# Mutating a minibinder against an Acinetobacter SH3 domain-containing protein

Target sequence: MKLILLFLMLIPVSSIANSEMRLACENLSKIANENSLQYGTKYAFKVQGLKGTRVHFHSAPSKYCVNKNLFIIPNDSVIAYQEFINENQQWFYAKYIDKDGNDHNGWFLQENFKLTGSISTTLTP

Starting binder: QARVASADDDDSEEERFERMKEQIKSLLREFLADGDGSVTAMTAMIYELLPGLNPSFMERAFEEALAEL

Backbone model:
């Protein structure tokens, strides 16, 4: 008996939906990077909130682009580079440097942070 | 799900120090490229961004970073 096993393993519907969401977030990230307000200096922000608050990284400035696996907590600090208004909210793109010296970048809702410092701008004589 | 800062306990202390020193150098270069911030302001910003580290570790890392800058 010569049976050619045509492997018809259907891709799960959830995998297809995840691919479409991933692509949508990638497209939004590109749009945000191209259209963001670039900061003229560097700003430090600190996560605010009660103990147990988690502030998740986002791959793009949308609530639908949350990284459920990565978060920072109150008193964690980030350096912010640019902002983008989406979903009637202010988002910024920021870097977190962990205790091991590794950096992590992502989009965050600005409302979850307080401004804690800035590098002074150049003064023109 | 994990807090981003908890994942890298297996690195040697030397590897952590070298990465931290490289982050300090990178931040200093980035800040200098942006404009005429004072070294004092840049140092304060870096300490703000990297809280909770041992003060003698940080002093060493800054000294070496500045020497290599």

All structures here come from models, and the effects on binding are predicted from them rather than measured.

## 1. E30D

E30D, in helix 1, is predicted to be neutral and is not kept. Binder E30 only grazes target K42, Y81 and K95, so there is probably little to lose when the shorter aspartate reaches just K42.

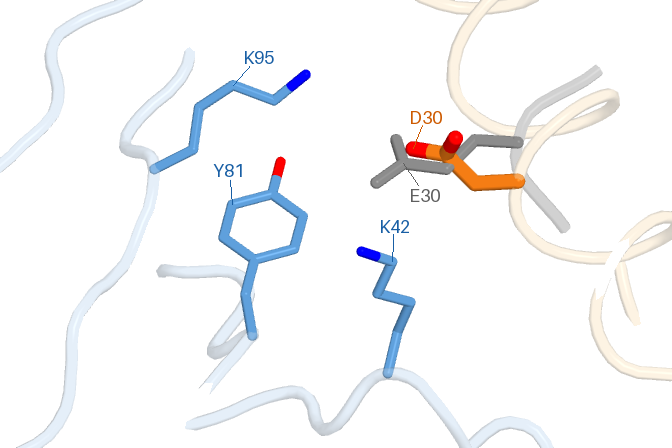
E30D near target K42, Y81 and K95, with the old side chain gray, the new one orange and target residues blue. Dashes in these pictures mark polar contacts in a single prediction; the discussion ignores those that don't recur across predictions.

## 2. R16Y/Q23N

Computed binding goes down with R16Y/Q23N in helix 1. Tyrosine gives up the salt bridge to target D100. Asparagine still touches target G101, but loses glutamine's packing on I97 and hydrogen bonds to D103 and the G101 backbone. Either mutation could be responsible.

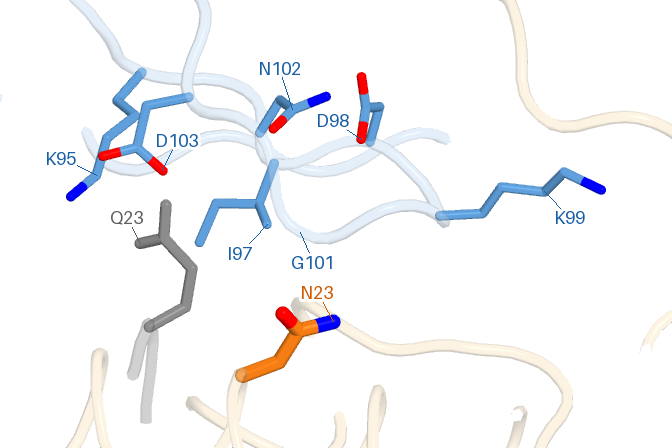
Q23N beside target I97, G101 and D103.

## 3. R19K/E30R

R19K/E30R is expected to hurt badly. In the parent, R19 lies against target D100 and G101, hydrogen bonding to N102 and the D100 backbone. The mutant has no reliable bound model, but lysine may not reproduce those bonds, and R30 could repel target K42 and K95.

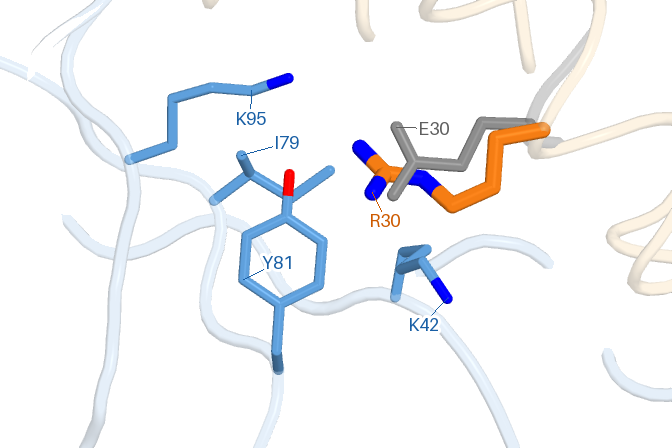
E30R overlaid on the parent's pose, near target K42, Y81 and K95.

## 4. E30V/L49R

E30V/L49R is predicted to be strongly deleterious. Binder L49, in helix 2, normally rests on target V78 and I79, a hydrophobic patch that probably suits a charge poorly. The mutant's placement is uncertain, though, and the valine may share the blame.

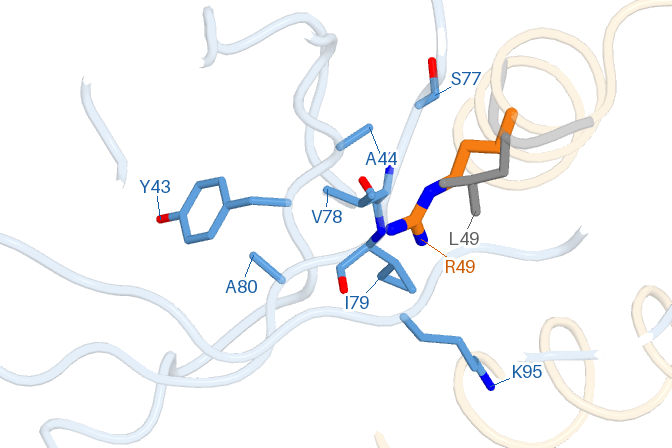
L49R overlaid on the parent's pose, near target V78 and I79.

## 5. R16L/Q23M

With R16L/Q23M, computed binding drops steeply, and no convincing complex emerges. These hydrophobic side chains cannot form the parent's salt bridge to target D100 or its hydrogen bonds to G101 and D103, suggesting that polar groups matter here.

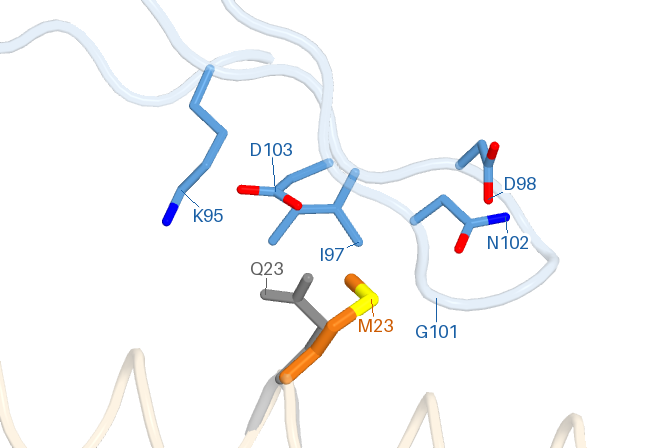
Q23M overlaid on the parent's pose, near target I97, G101 and D103.

## 6. L49Y

L49Y is expected to hurt. The ring keeps target I79 but trades V78 for A44. Meanwhile, binder F31 leaves target I79 and binder E48 loses its hydrogen bond to target T116, so the extra bulk seems to disturb the surrounding fit.

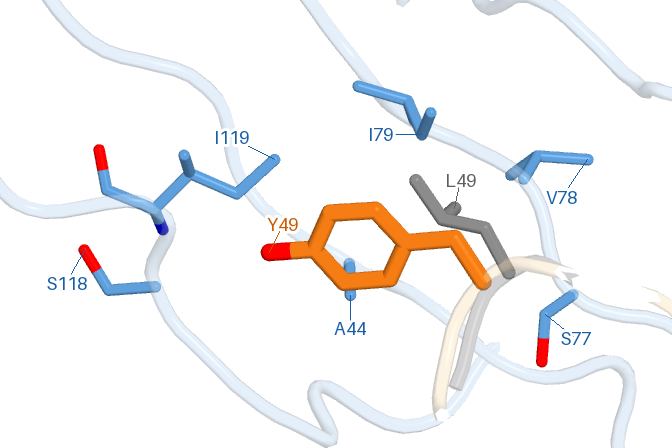
L49Y among target A44, V78 and I79.

## 7. E48H

Computed binding falls sharply for E48H in helix 2. The parent's glutamate forms a salt bridge with target K46 and hydrogen bonds with S77 and T116. A mostly uncharged histidine probably cannot sustain this network, although the mutant's pose is too uncertain to inspect.

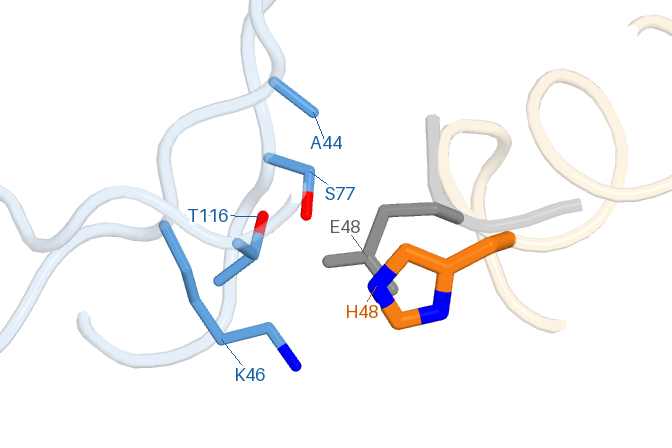
E48H with target K46, S77 and T116.

## 8. D34Q/D36G

D34Q/D36G leaves computed binding about level, so the parent stays. Binder position 34, in helix 1, exchanges a salt bridge to target K42 for packing and a hydrogen bond with T41, plausibly an even trade. In the following loop, glycine removes only a glancing contact with target S120.

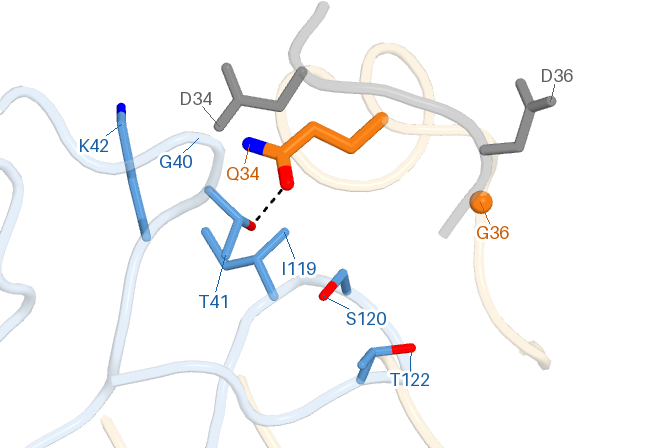
D34Q/D36G near target T41, K42 and S120.

## 9. Q23N/F31Y

Q23N/F31Y is predicted to be deleterious. Asparagine retains the hydrogen bond to the target's G101 backbone but again misses D103. Further along helix 1, F31 sits against target K42, I79 and I119, whereas tyrosine keeps only I119. Both losses may contribute.

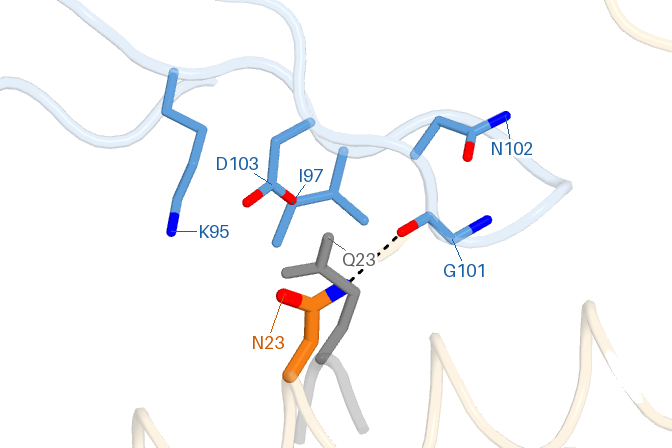
Q23N with target I97, G101 and D103.

## 10. F31E/L50R

A large fall in computed binding follows F31E/L50R, and the binder cannot be placed reliably. Charges replace both the ring that covers target I79 and I119 and the loop leucine that meets target I97. Burying either would probably be costly.

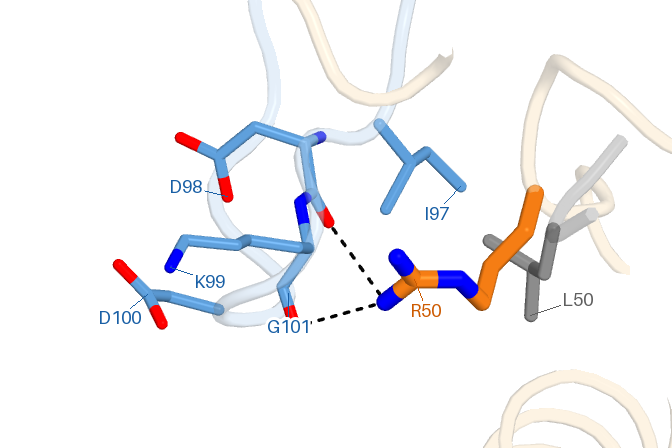
L50R overlaid on the parent's pose, near target I97, D98 and K99.

## 11. D11I

D11I is predicted to be beneficial and becomes the parent. This loop aspartate has no stable partner, while isoleucine settles against target D100. Removing a negative charge near D100 may let the acidic binder loop approach, and binder S6 now hydrogen bonds to that residue. Binder E30 also gains a salt bridge to target K95, though binder R19 loses its bond to the D100 backbone.

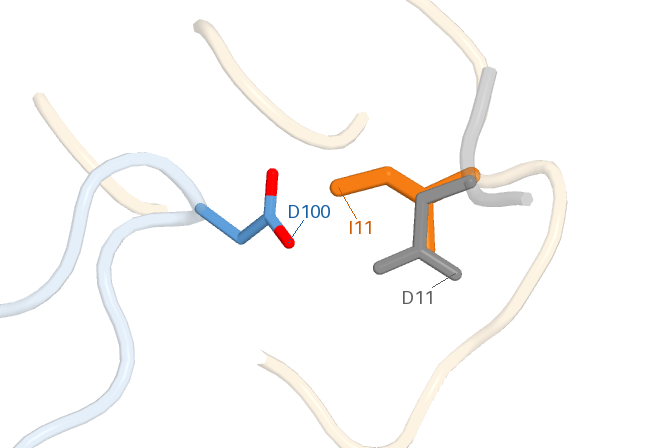
D11I beside target D100.

## 12. M20I/D36H

Computed binding goes up with M20I/D36H, and both join D11I in the parent. Binder position 20, in helix 1, touches target G101 before and after. Where aspartate merely brushed target S120, H36 hydrogen bonds to the side chain and backbone of target T41 and packs against I119 and T121.

Binder E30, F31 and D34 also engage target T41, as contacts with target K42 are lost. Histidine, offering both a flat ring and hydrogen bonding, looks the likelier contributor, but neither mutation is tested alone.

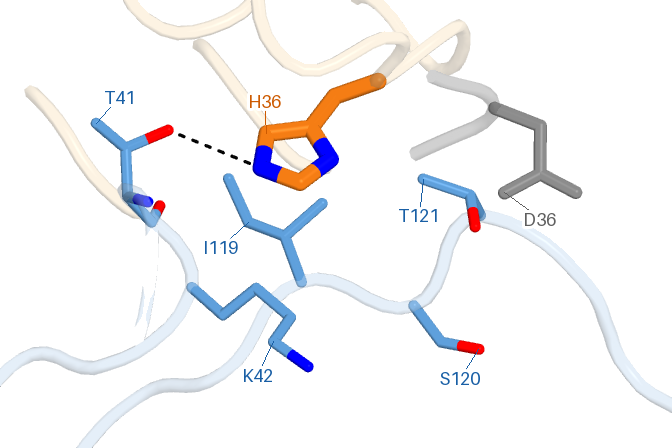
D36H among target T41, I119 and T121.

## 13. R19N

R19N is expected to make little difference and is not carried forward. Asparagine stays against target G101 and hydrogen bonds to the D100 backbone instead of N102. A smaller polar residue apparently suffices here.

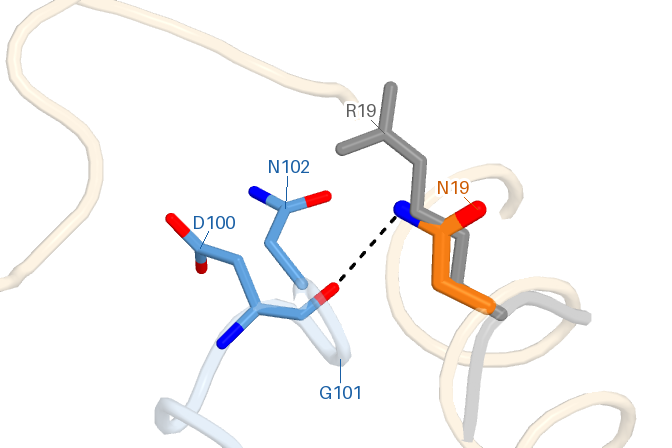
R19N beside target D100, G101 and N102.

## 14. V4A

V4A is predicted to be highly deleterious. In the binder's N-terminal loop, V4 nestles among target F57, L70, Y96 and H104 and pairs its backbone with F71. The mutant adopts a different pose in which alanine has no lasting contact, suggesting that valine's branched side chain helps anchor the loop.

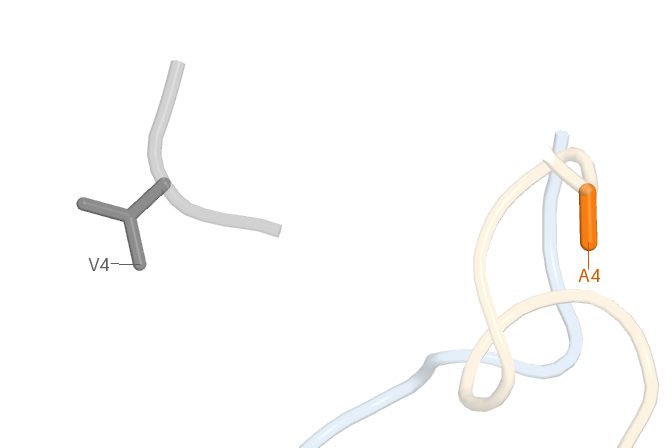
V4A with the parent overlaid on the mutant's pose and no target residue close enough to draw.

## 15. E30R

On its own, E30R sends computed binding far down, leaving no dependable pose. In this parent, E30 packs against target T41 and Y81, hydrogen bonds to Y81 and pairs with K95. Reversing the charge likely turns attraction into repulsion, which may also help explain R19K/E30R.

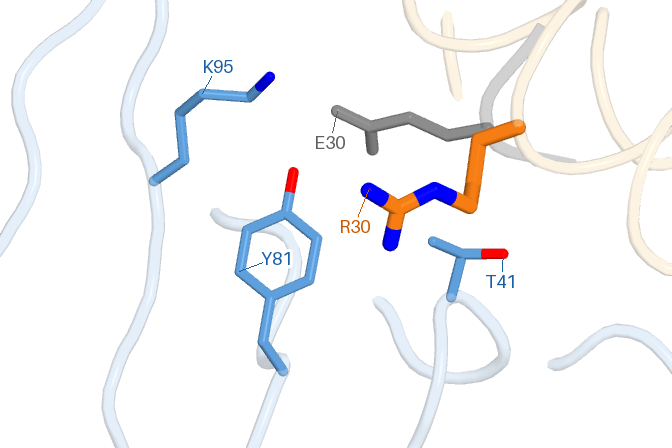
E30R overlaid on the parent's pose, near target T41, Y81 and K95.

## 16. A2R/M45F

A2R/M45F is expected to hurt. Binder position 2 loses its backbone hydrogen bond with target N69 and only skims F71. In helix 2, phenylalanine keeps methionine's contacts with target Y43, A44 and G117 through I119, adding K42 and I79, but binder H36 loses a hydrogen bond to target T41. The cost could come from either site.

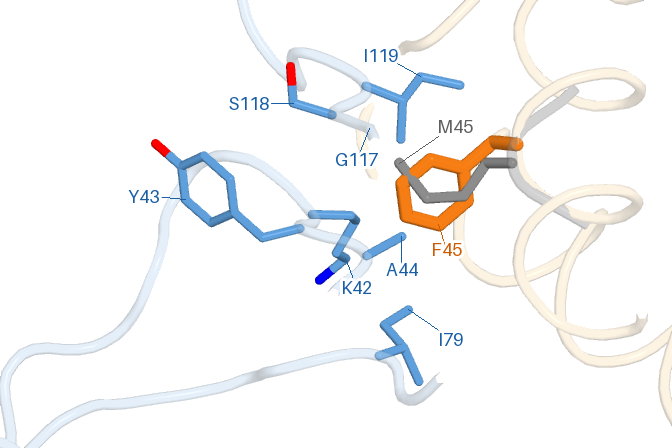
M45F among target K42, Y43, A44, I79 and I119.

## 17. V4A/M45F

Computed binding goes down with V4A/M45F. Alanine remains against target F57, Y96 and H104 but loses L70 and the backbone bond to F71. Phenylalanine again reaches target K42 and I79, while binder E30 switches its salt bridge from target K95 to K42. The contacts do not explain why alanine stays in place here but not in V4A alone.

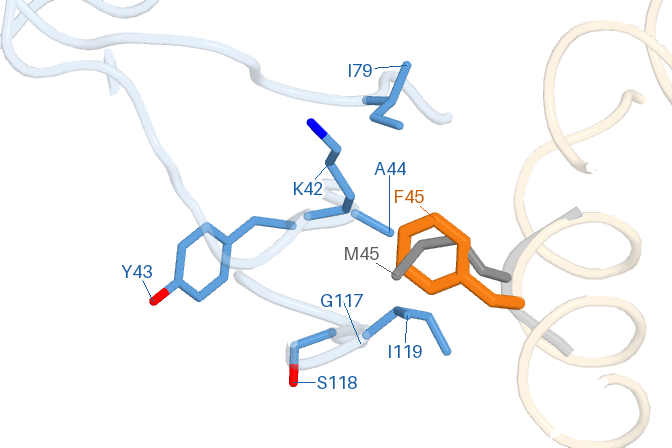
M45F with target K42, Y43, A44, I79 and S118.

## What this target wants from a binder

The best design carries D11I/M20I/D36H. Its predicted binding is far better than that of the starting binder, and its interface is modelled with confidence.

Final sequence: QARVASADDDISEEERFERIKEQIKSLLREFLADGHGSVTAMTAMIYELLPGLNPSFMERAFEEALAEL

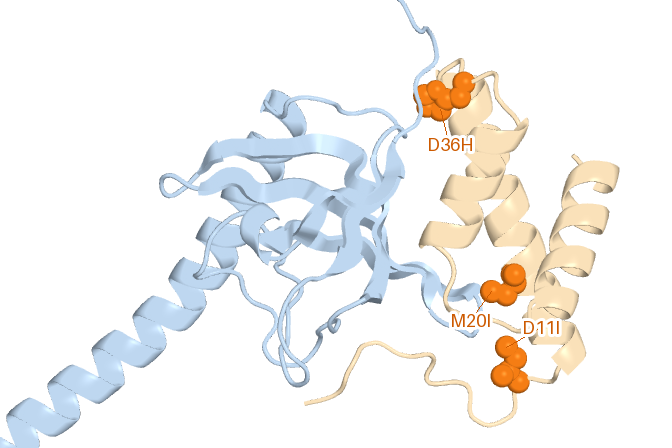
The final complex, with the target pale blue, the binder pale orange and side chains that differ from the start as orange spheres.

The predictions favor hydrophobic side chains of the right size: binder V4 in the pocket around target F57 and Y96, and binder F31, M45 and L49 over the target surface formed by A44, V78, I79 and I119. Around these, they favor binder acids at 30 and 48, facing target K95 and the K46/T116 region, and long polar side chains, binder R16 and Q23, along target D100 to D103.

The predicted gains come with isoleucine replacing an acid near target D100, and with binder H36 beside target T41, introduced together with I20. Binder positions 19 and 34 appear to tolerate uncharged polar residues.

The models argue against shrinking binder V4, putting tyrosine at 49, making 30 positive or replacing the acid at 48 with histidine. Charges at binder positions 31, 49 and 50 also look unfavorable, although that evidence comes only from double mutants.